# Designing an antibody Fv against an Actinophytocola polyketide cyclase/dehydrase/lipid transport protein

Target sequence: MSQYEIRLASSRDAARVHAALCRVEDVPAHAPDVLSVSRDGDTSSWVLSFRGHPVRWTQRDHHDGLRGEFNQVDGDFVALSGEWAVEPDGEGSTVAYRLSVRTSVPHLAGAIEPMVARALSRAALSVAGPVRVLAGAAVLADPVLSGRS

Starting Fv, numbered sequentially along each chain: VH: DVQLQESGPSLVKPSQTLSLTCSVTGDSITYMDGSWIRKFPGNRLEYMGYVTFLERLNYNPSLKSRISITRDTSKNQYYLDLNSVTTEDTATYYCANGFYDYWGQGTLVTVSA VL: DIVLTQSPATLSVTPGNSVSLSCRASQSVSDELHWYQQKSHESPRLLIKFANRLESGIPSRFSGSGSGTDFTLSINSVETEDFGMYFCQQSRKLPYTFGGGTKLEIK

The two are predicted to dock like this:
């Protein structure tokens, strides 16, 4: 199971950043590789383009205070979960974003898991933006350039 | 540049198994989904099933007891088996990728005694 | 199963005029509604995915709109090469389903 973390500083206040992160259905507008997010109650269904092919899942979302968490309830991964927290910082805010992903195809995991983590982390960064990366910038690295699983 | 091509028998007798192959050229199926769709006389399209590159299978419940979809990445092919066919399975059969942006040419399969 | 109802069943148009084709879902499909063209003796061709994303290589006179249950494919200034069948398809809920089609023909 691969785990990823990124920390961001935003000039936007915490309430605005938190509200933006909660509107998961807006992610496709900010992240072109996320083709669709649709909500049904406390779940959201996602379609991510990987090398021009769909990766699909449904996750349960929970949003409370300045926090959020999600976990896959059905979909293409063995497991997908994450959490994020927004904290005020002067007139701006900071975001801590973490996720874990495991695929059922071990020999492809080195290509898929980093790409999913990059796509979701870039989506969070774009939604929270403009931001400065405080820590965890490696999650944003292009997995293809690494040449490794 | 990606091309899909169906192959298999054009005539199958009732109660037999229909077996089709989808050959893919122009790219590897390692990261590609394989889907099967059929078109009945009268222009009705029906989703049959798919296998994802993450090896997740899904079948239309109307076919679930009769359908099998597999792949062989070393041959760059997908396969469809449909058991216990009847004349109602007469259709043009297509293979397609995961977003249906590439389709094969289609192959007409007639089920007749 | 989610039923997709396309209307009209047949649409006659003079080349150069614009048309709109309707697809209505029996329950919400969010934005997971896709449009295909199929000409006689050809395979279906993807035009628009996710309601409004124009596929690469498709002329810009094609556009899509809608979400939830009501969707429209628009063709601005129809050309003679556009005549044929048009299908909508949903990918929100398994099994995926297709509409019955709209035939676009020359008036």
């Amino acid at each position: 199971m691969s785990q990823y973390e990124i920390r961001l500083a935003s000039s936007r206040d915490a309430a605005r950043v938190h509200a933006a992160l909660c509107r998961v259905e807006d992610v496709p507008a900010h992240a072109p590789d996320v083709l669709s997010v649709s909500r049904d109650g406390d779940t959201s269904s996602w379609v991510l383009s990987f090398r021009g092919h769909p990766v699909r899942w449904t996750q349960r979302d929970h949003h409370d205070g300045l926090r959020g968490e999600f976990n896959q309830v059905d979909g293409d991964f063995v497991a997908l979960s994450g959490e994020w927290a927004v904290e005020p910082d002067g007139e701006g805010s900071t975001v801590a974003y973490r996720l874990s992903v495991r695929t059922s195809v071990p020999h492809l995991a080195g290509a898929i898991e980093p790409m999913v983590a990059r796509a979701l982390s870039r989506a969070a960064l774009s939604v929270a933006g403009p931001v400065r990366v405080l820590a965890g910038a490696a999650v944003l690295a292009d997995p293809v350039l690494s040449g490794r699983s | 540049d990606v091309q899909l091509q169906e192959s298999g028998p054009s005539l199958v007798k009732p109660s037999q198994t229909l077996s089709l192959t989808c050959s893919v050229t122009g790219d590897s199926i390692t990261y590609m989904d394989g889907s099967w769709i059929r078109k009945f006389p009268g222009n009705r399209l029906e989703y049959m099933g798919y296998v994802t590159f993450l090896e997740r299978l899904n079948y239309n419940p109307s076919l679930k007891s009769r359908i099998s979809i597999t792949r062989d990445t070393s041959k760059n092919q997908y396969y469809l088996d449909l058991n216990s066919v009847t004349t109602e399975d007469t259709a043009t059969y297509y293979c397609a990728n995961g977003f249906y942006d590439y389709w094969g040419q289609g192959t007409l399969v007639t089920v007749s005694a | 199963d989610i039923v997709l109802t396309q209307s009209p069943a047949t649409l006659s148009v003079t080349p150069g005029n614009s048309v709109s084709l309707s697809c209505r879902a029996s329950q919400s499909v969010s934005d997971e509604l896709h449009w295909y063209q199929q000409k006689s003796h050809e395979s279906p061709r993807l035009l628009i995915k996710f309601a409004n994303r124009l596929e690469s290589g498709i002329p810009s006179r094609f556009s899509g709109s809608g979400s939830g249950t009501d969707f429209t494919l628009s063709i601005n200034s129809v050309e003679t090469e556009d005549f044929g069948m048009y299908f909508c398809q949903q990918s929100r809920k398994l099994p995926y389903t297709f509409g019955g089609g709209t035939k676009l023909e020359i008036k």

Every structure and binding outcome here is computed by prediction, not measured.

## Design 1

Heavy-chain Thr52 and Glu55 become Asn and Gly, and light-chain Tyr96 becomes Arg. Thr52 has no steady contact, Glu55 grazes target Val105, and Tyr96 grazes target Arg56. What happens to binding?

Predicted binding strength increases, so this becomes the parent sequence, the best design so far. Asn52 hydrogen-bonds to target Asp76 and light-chain Ser91 to target Arg56, while Gly55 makes no steady contact. The new bonds may outweigh placing Arg96's positive charge beside target Arg56.

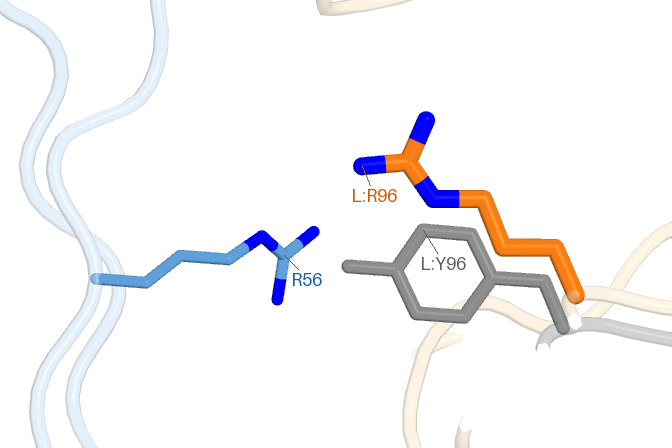
Light-chain Tyr96 to Arg beside target Arg56, with the old side chain gray, the new one orange and the target blue. Dashes in these pictures mark polar contacts in a single prediction; only those that persist from model to model count as bonds in the text.

## Design 2

Heavy-chain Tyr31 and Asp33 become Phe and Trp, and light-chain Ser91 becomes Pro. On the target, Tyr31 packs against Phe50, Arg51 and Leu108, Asp33 touches Pro54, and Ser91 bonds to Arg56. Would this variant bind less well?

No, it is predicted to bind about as well, and the parent stays. Phe31 trades Leu108 for Ile112 and Met115, Trp33 adds a bond to Pro54's backbone, and Pro91 holds Arg56 through its own backbone. Keeping a ring at 31 probably preserves the hydrophobic packing.

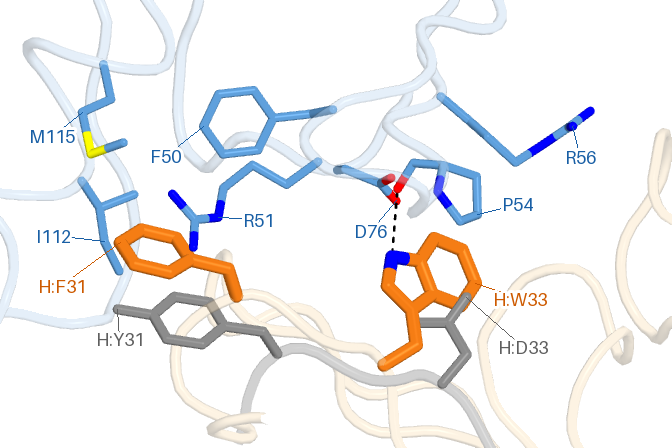
Heavy-chain Tyr31 to Phe and Asp33 to Trp near target Phe50, Arg51 and Pro54.

## Design 3

Heavy-chain Thr30 and Asp33 become Gly and Asn, and light-chain Arg92 becomes Lys. The old residues contact target Leu108, Pro54 and Ser38, respectively. How would binding shift?

It is predicted to weaken. Lys92 keeps the Ser38 bond, and Asn33 forms backbone-mediated bonds with His53 and Pro54. However, Gly30 only brushes Leu108, and heavy-chain Arg56 loses its salt bridge to target Asp76. These losses may outweigh the gains.

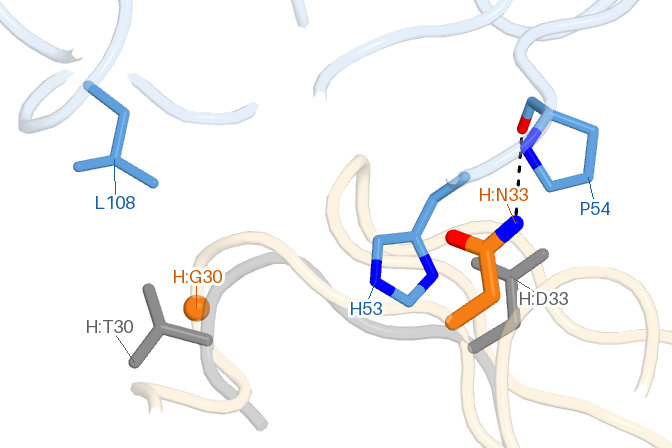
Heavy-chain Asp33 to Asn and Thr30 to Gly near target His53, Pro54 and Leu108.

## Design 4

Light-chain Glu32, Ser91 and Arg96 become Gln, Asp and Trp. All face target Arg56, offering a salt bridge, a hydrogen bond and a like charge, respectively. True or false: this variant would outperform the parent sequence?

True, by prediction, and it becomes the new parent. Asp91 takes over the salt bridge, Trp96 packs against the arginine, and Gln32 rests on target Val47. Heavy-chain Tyr50 also gains a bond to target Asp76. An acid and an aromatic ring plausibly suit target Arg56 better than a neighboring positive charge.

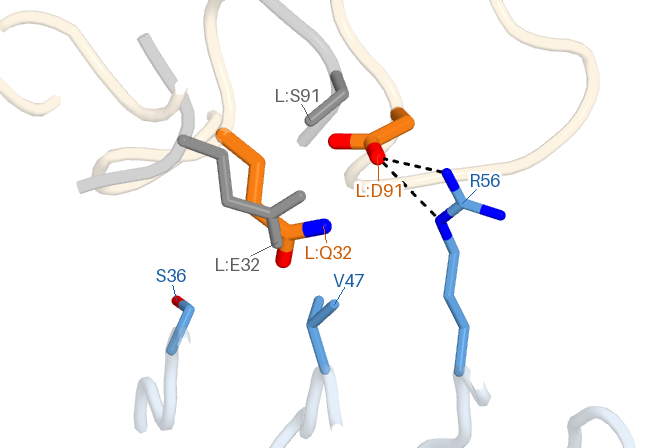
Light-chain Glu32 to Gln and Ser91 to Asp near target Val47 and Arg56.

## Design 5

Heavy-chain Thr30, Leu54 and Gly98 become Ser, Arg and Leu. On the target, Thr30 skims Leu108, Leu54 nestles against Val55, Asp76, Phe77 and Thr103, and Gly98's backbone bonds to Arg56. Is the binder improved?

It appears not; predicted binding worsens sharply, and the complex cannot be placed reliably. A charge in Leu54's partly hydrophobic niche, or bulk at 98, could be responsible.

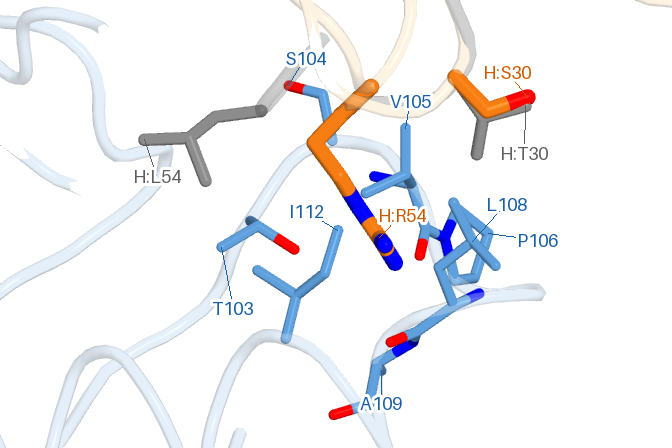
Heavy-chain Leu54 to Arg and Thr30 to Ser, overlaid on the parent's pose near target Thr103, Ser104 and Leu108.

## Design 6

Light-chain Ser30, Phe50 and Trp96 become Asp, Leu and Met. On the target, Ser30 grazes Ser38, the phenylalanine covers Leu35, Ser36 and Val47, and Trp96 lies against Arg56. Is binding worse or better?

Far worse, the prediction says, with no dependable binding geometry. Flexible aliphatic side chains may be poor substitutes for flat rings on these target strands.

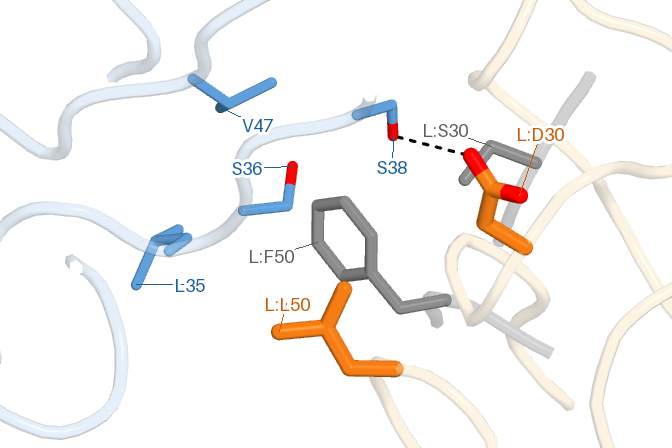
Light-chain Phe50 to Leu and Ser30 to Asp near target Leu35, Ser36, Ser38 and Val47.

## Design 7

Heavy-chain Asn52 and Gly55 become Thr and Ala, and light-chain Trp96 becomes Tyr. Asn52 bonds to target Asp76, Gly55 skims target Ser104 and Val105, and Trp96 packs against target Arg56. What is the impact on binding?

Predicted binding strength decreases. Ala55 changes little, but Thr52 and Tyr96 only graze their partners, and heavy-chain Tyr50 also loses its Asp76 bond. Restoring the starting residues at 52 and 96 seems to loosen the hold on both charged target residues.

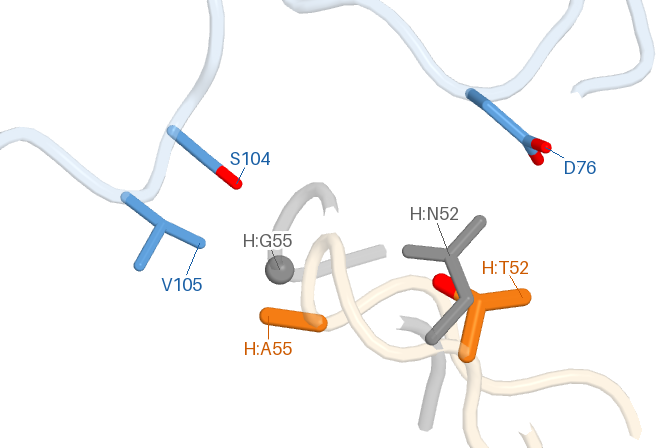
Heavy-chain Gly55 to Ala and Asn52 to Thr near target Asp76, Ser104 and Val105.

## Design 8

The only mutation is heavy-chain Arg56 to Val. This CDR-H2 arginine forms a salt bridge with target Asp76 and bonds to target Gly75's backbone. Would the variant bind less well?

Yes, less well in the prediction. Valine still touches Asp76 but makes neither polar interaction, and heavy-chain Tyr50's bond to Asp76 disappears. This isolated change suggests that the acidic loop favors a long, positive hydrogen-bond donor.

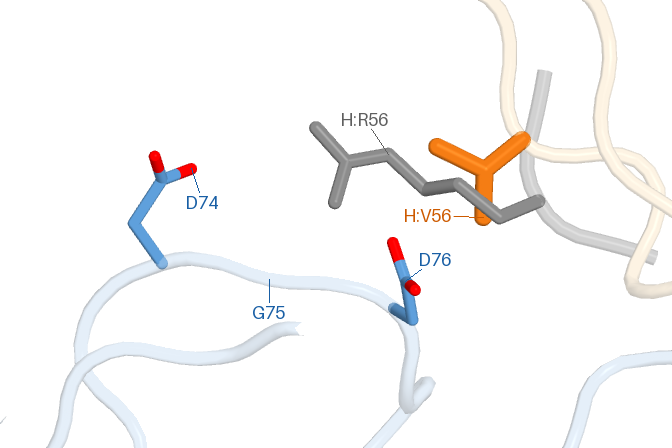
Heavy-chain Arg56 to Val beside target Asp74, Gly75 and Asp76.

## Design 9

Heavy-chain Asp101, a CDR-H3 residue with no steady target contact, becomes Gly. How would binding shift?

It is predicted to strengthen, making this the parent sequence. Gly101 has no steady contact either, so direct contacts cannot explain the gain. The loop may settle differently: heavy-chain Asp33 and Asn97 now engage target His53, while heavy-chain Tyr31 and Phe53 lose contacts with it.

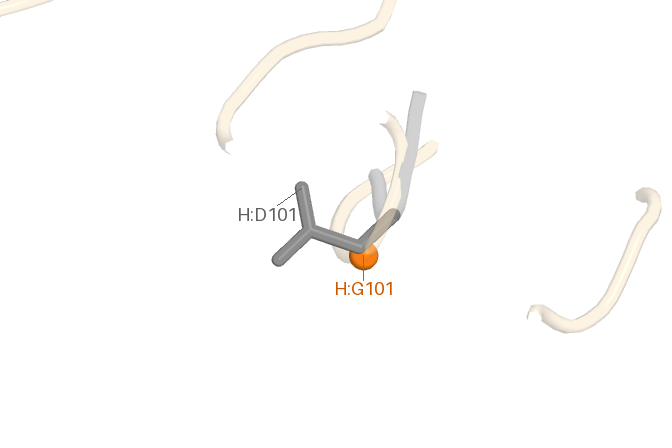
Heavy-chain Asp101 to Gly, with no target residue close enough to show.

## Design 10

Heavy-chain Asp33 and Tyr50 become Trp and Leu, and light-chain Ser30 becomes Thr. Asp33 bonds to target His53, Tyr50 bonds to target Asp76, and Ser30 grazes target Ser38. True or false: this variant would outperform the parent?

False; it is predicted to fall far short. Trp33 packs against target Pro54 and Arg56, and Thr30 against Ser38, but the His53 and Asp76 bonds vanish. Heavy-chain Tyr31 also leaves target Ile112 and Met115. Trp33 was tolerated in design 2, so Leu50 or the changed surroundings may be responsible.

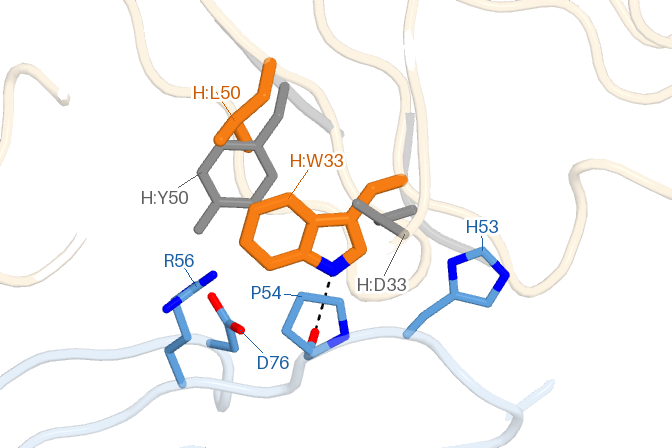
Heavy-chain Asp33 to Trp and Tyr50 to Leu near target His53, Pro54, Arg56 and Asp76.

## Design 11

Heavy-chain Tyr31 becomes Asn, and light-chain Asp31 and Arg92 become Glu and Lys. On the target, Tyr31 packs against Phe50, Arg51, Ile112 and Met115, Asp31 bonds to Ser36, and Arg92 bonds to Ser38. Is the binder improved?

It appears not; predicted binding drops steeply. Glu31 keeps its bond, but Lys92 only brushes the target, and Asn31 offers just a backbone bond to His53. Vacating the tyrosine's largely hydrophobic patch is a likely cost.

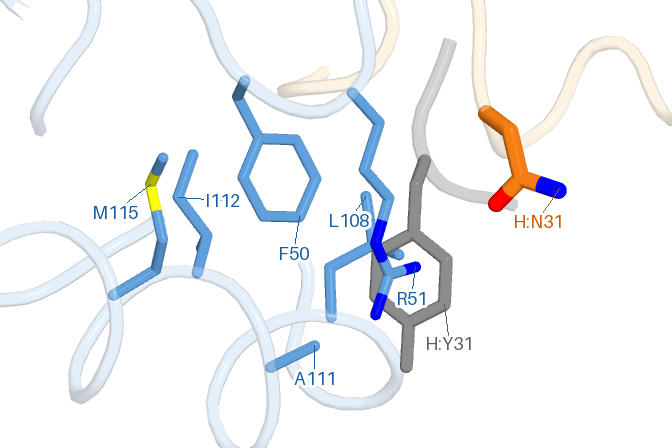
Heavy-chain Tyr31 to Asn near target Phe50, Arg51, Ile112 and Met115.

## Design 12

Heavy-chain Tyr31 and Arg56 become Glu and His, and light-chain Asp91 becomes Gln. Tyr31 covers the target's Phe50 patch, the arginine contacts target Gly75 and Asp76, and Asp91 pairs with target Arg56. Is binding worse or better?

Much worse, by prediction. His56 keeps the arginine's contacts, and Glu31 gains a salt bridge to target Arg51, but Gln91 reduces a salt bridge to a hydrogen bond. The new ion pair apparently cannot offset this and the lost aromatic packing.

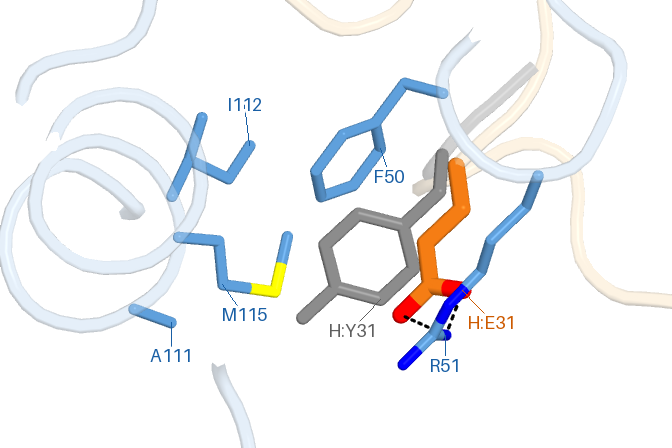
Heavy-chain Tyr31 to Glu near target Phe50, Arg51, Ile112 and Met115.

## Design 13

Heavy-chain Gly55, which skims target Ser104 and Val105, becomes Gln. What is the impact on binding?

Predicted binding strength is essentially unaffected, so the parent stays. Gln55 bonds to Ser104's backbone, but heavy-chain Leu54 loses its bond there, and heavy-chain Tyr50 loses its bond to target Asp76. Gains and losses seem to cancel.

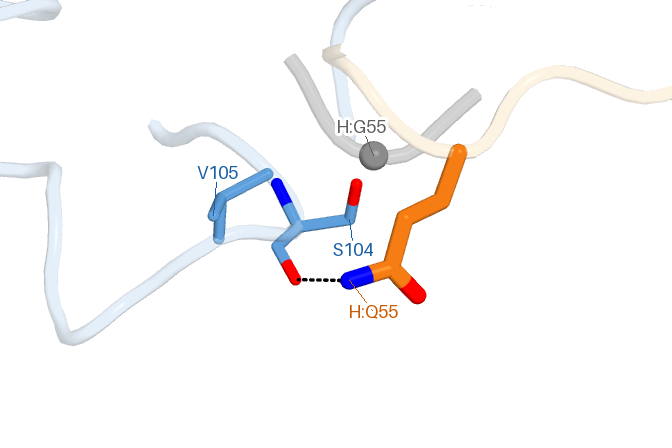
Heavy-chain Gly55 to Gln beside target Ser104 and Val105.

## Design 14

Heavy-chain Gly98 becomes His, and light-chain Ser30 and Arg92 become Tyr and Gln. Gly98 skims target Gly52 and His53, Ser30 grazes target Ser38, and Arg92 bonds to that serine. Would this variant bind less well?

Yes, far less well by prediction, and no reliable arrangement emerges. As in design 5, a side chain at 98 may crowd the interface, though the other mutations could contribute.

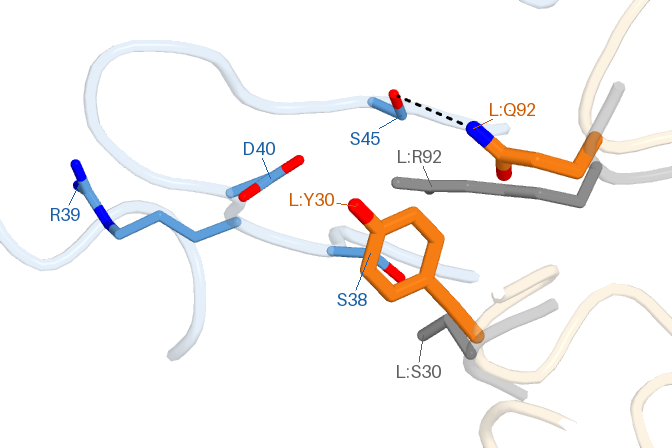
Light-chain Ser30 to Tyr and Arg92 to Gln near target Ser38 and Ser45.

## Design 15

Heavy-chain Tyr31 and Tyr50 become Arg and His, and light-chain Arg92 becomes Lys. The old residues contact the target's Phe50 patch, Asp76 and Ser38, respectively. How would binding shift?

It is predicted to weaken greatly. Lys92 retains its bond, but His50 loses steady contact, and Arg31 makes only a backbone bond to target His53. Once more, a polar replacement at 31 seems unable to supply the ring's packing.

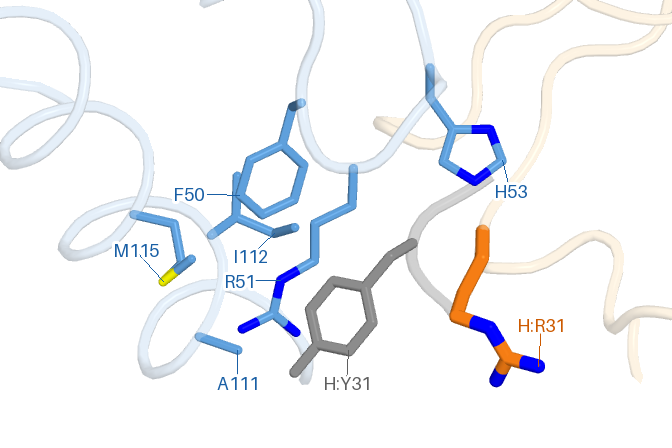
Heavy-chain Tyr31 to Arg near target Phe50, Arg51, His53 and Ile112.

## Design 16

Heavy-chain Arg56 and Gly98 become Asn and His, and light-chain Gln32 becomes Tyr. On the target, the arginine holds Gly75 and Asp76, Gly98 skims Gly52 and His53, and Gln32 rests on Val47. True or false: this variant would outperform the parent?

False; it is predicted to underperform badly, with no trustworthy pose. It gives up the arginine that design 8 showed to be useful and again enlarges position 98; either could contribute.

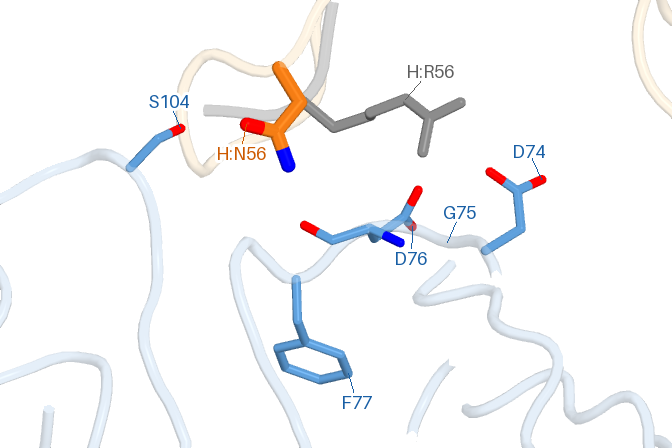
Heavy-chain Arg56 to Asn near target Asp74, Gly75 and Asp76.

## What the target favors

Design 9 is the best overall, with a confidently modelled interface and far better predicted binding than the start. It carries heavy-chain Asn52, Gly55 and Gly101 and light-chain Gln32, Asp91 and Trp96.

Final sequence: VH: DVQLQESGPSLVKPSQTLSLTCSVTGDSITYMDGSWIRKFPGNRLEYMGYVNFLGRLNYNPSLKSRISITRDTSKNQYYLDLNSVTTEDTATYYCANGFYGYWGQGTLVTVSA VL: DIVLTQSPATLSVTPGNSVSLSCRASQSVSDQLHWYQQKSHESPRLLIKFANRLESGIPSRFSGSGSGTDFTLSINSVETEDFGMYFCQQDRKLPWTFGGGTKLEIK

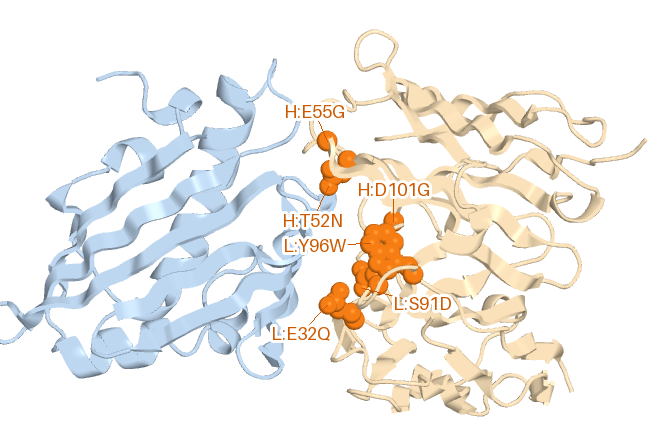
The final complex, with the target pale blue, the binder pale orange and the mutated side chains as orange spheres.

The predictions favor hydrogen-bond donors around target Asp76, supplied by heavy-chain Tyr50, Asn52 and Arg56. Target Arg56 is best met by an acid and a broad ring, light-chain Asp91 and Trp96.

The modelled packing rests on an aromatic at heavy-chain 31, against target Phe50, Ile112 and Met115, together with hydrophobic heavy-chain Phe53 and Leu54. Heavy-chain Phe99 and light-chain Phe50 cover target Leu35 and Val47. Away from direct contact, Gly is favored over Asp at heavy-chain 101.

The predictions argue against polar replacements for heavy-chain Tyr31, bulk at heavy-chain 98, and giving up heavy-chain Tyr50, heavy-chain Arg56 or light-chain Arg92. Of these, only heavy-chain Arg56 was changed alone, so the other warnings remain inferences from combined mutations.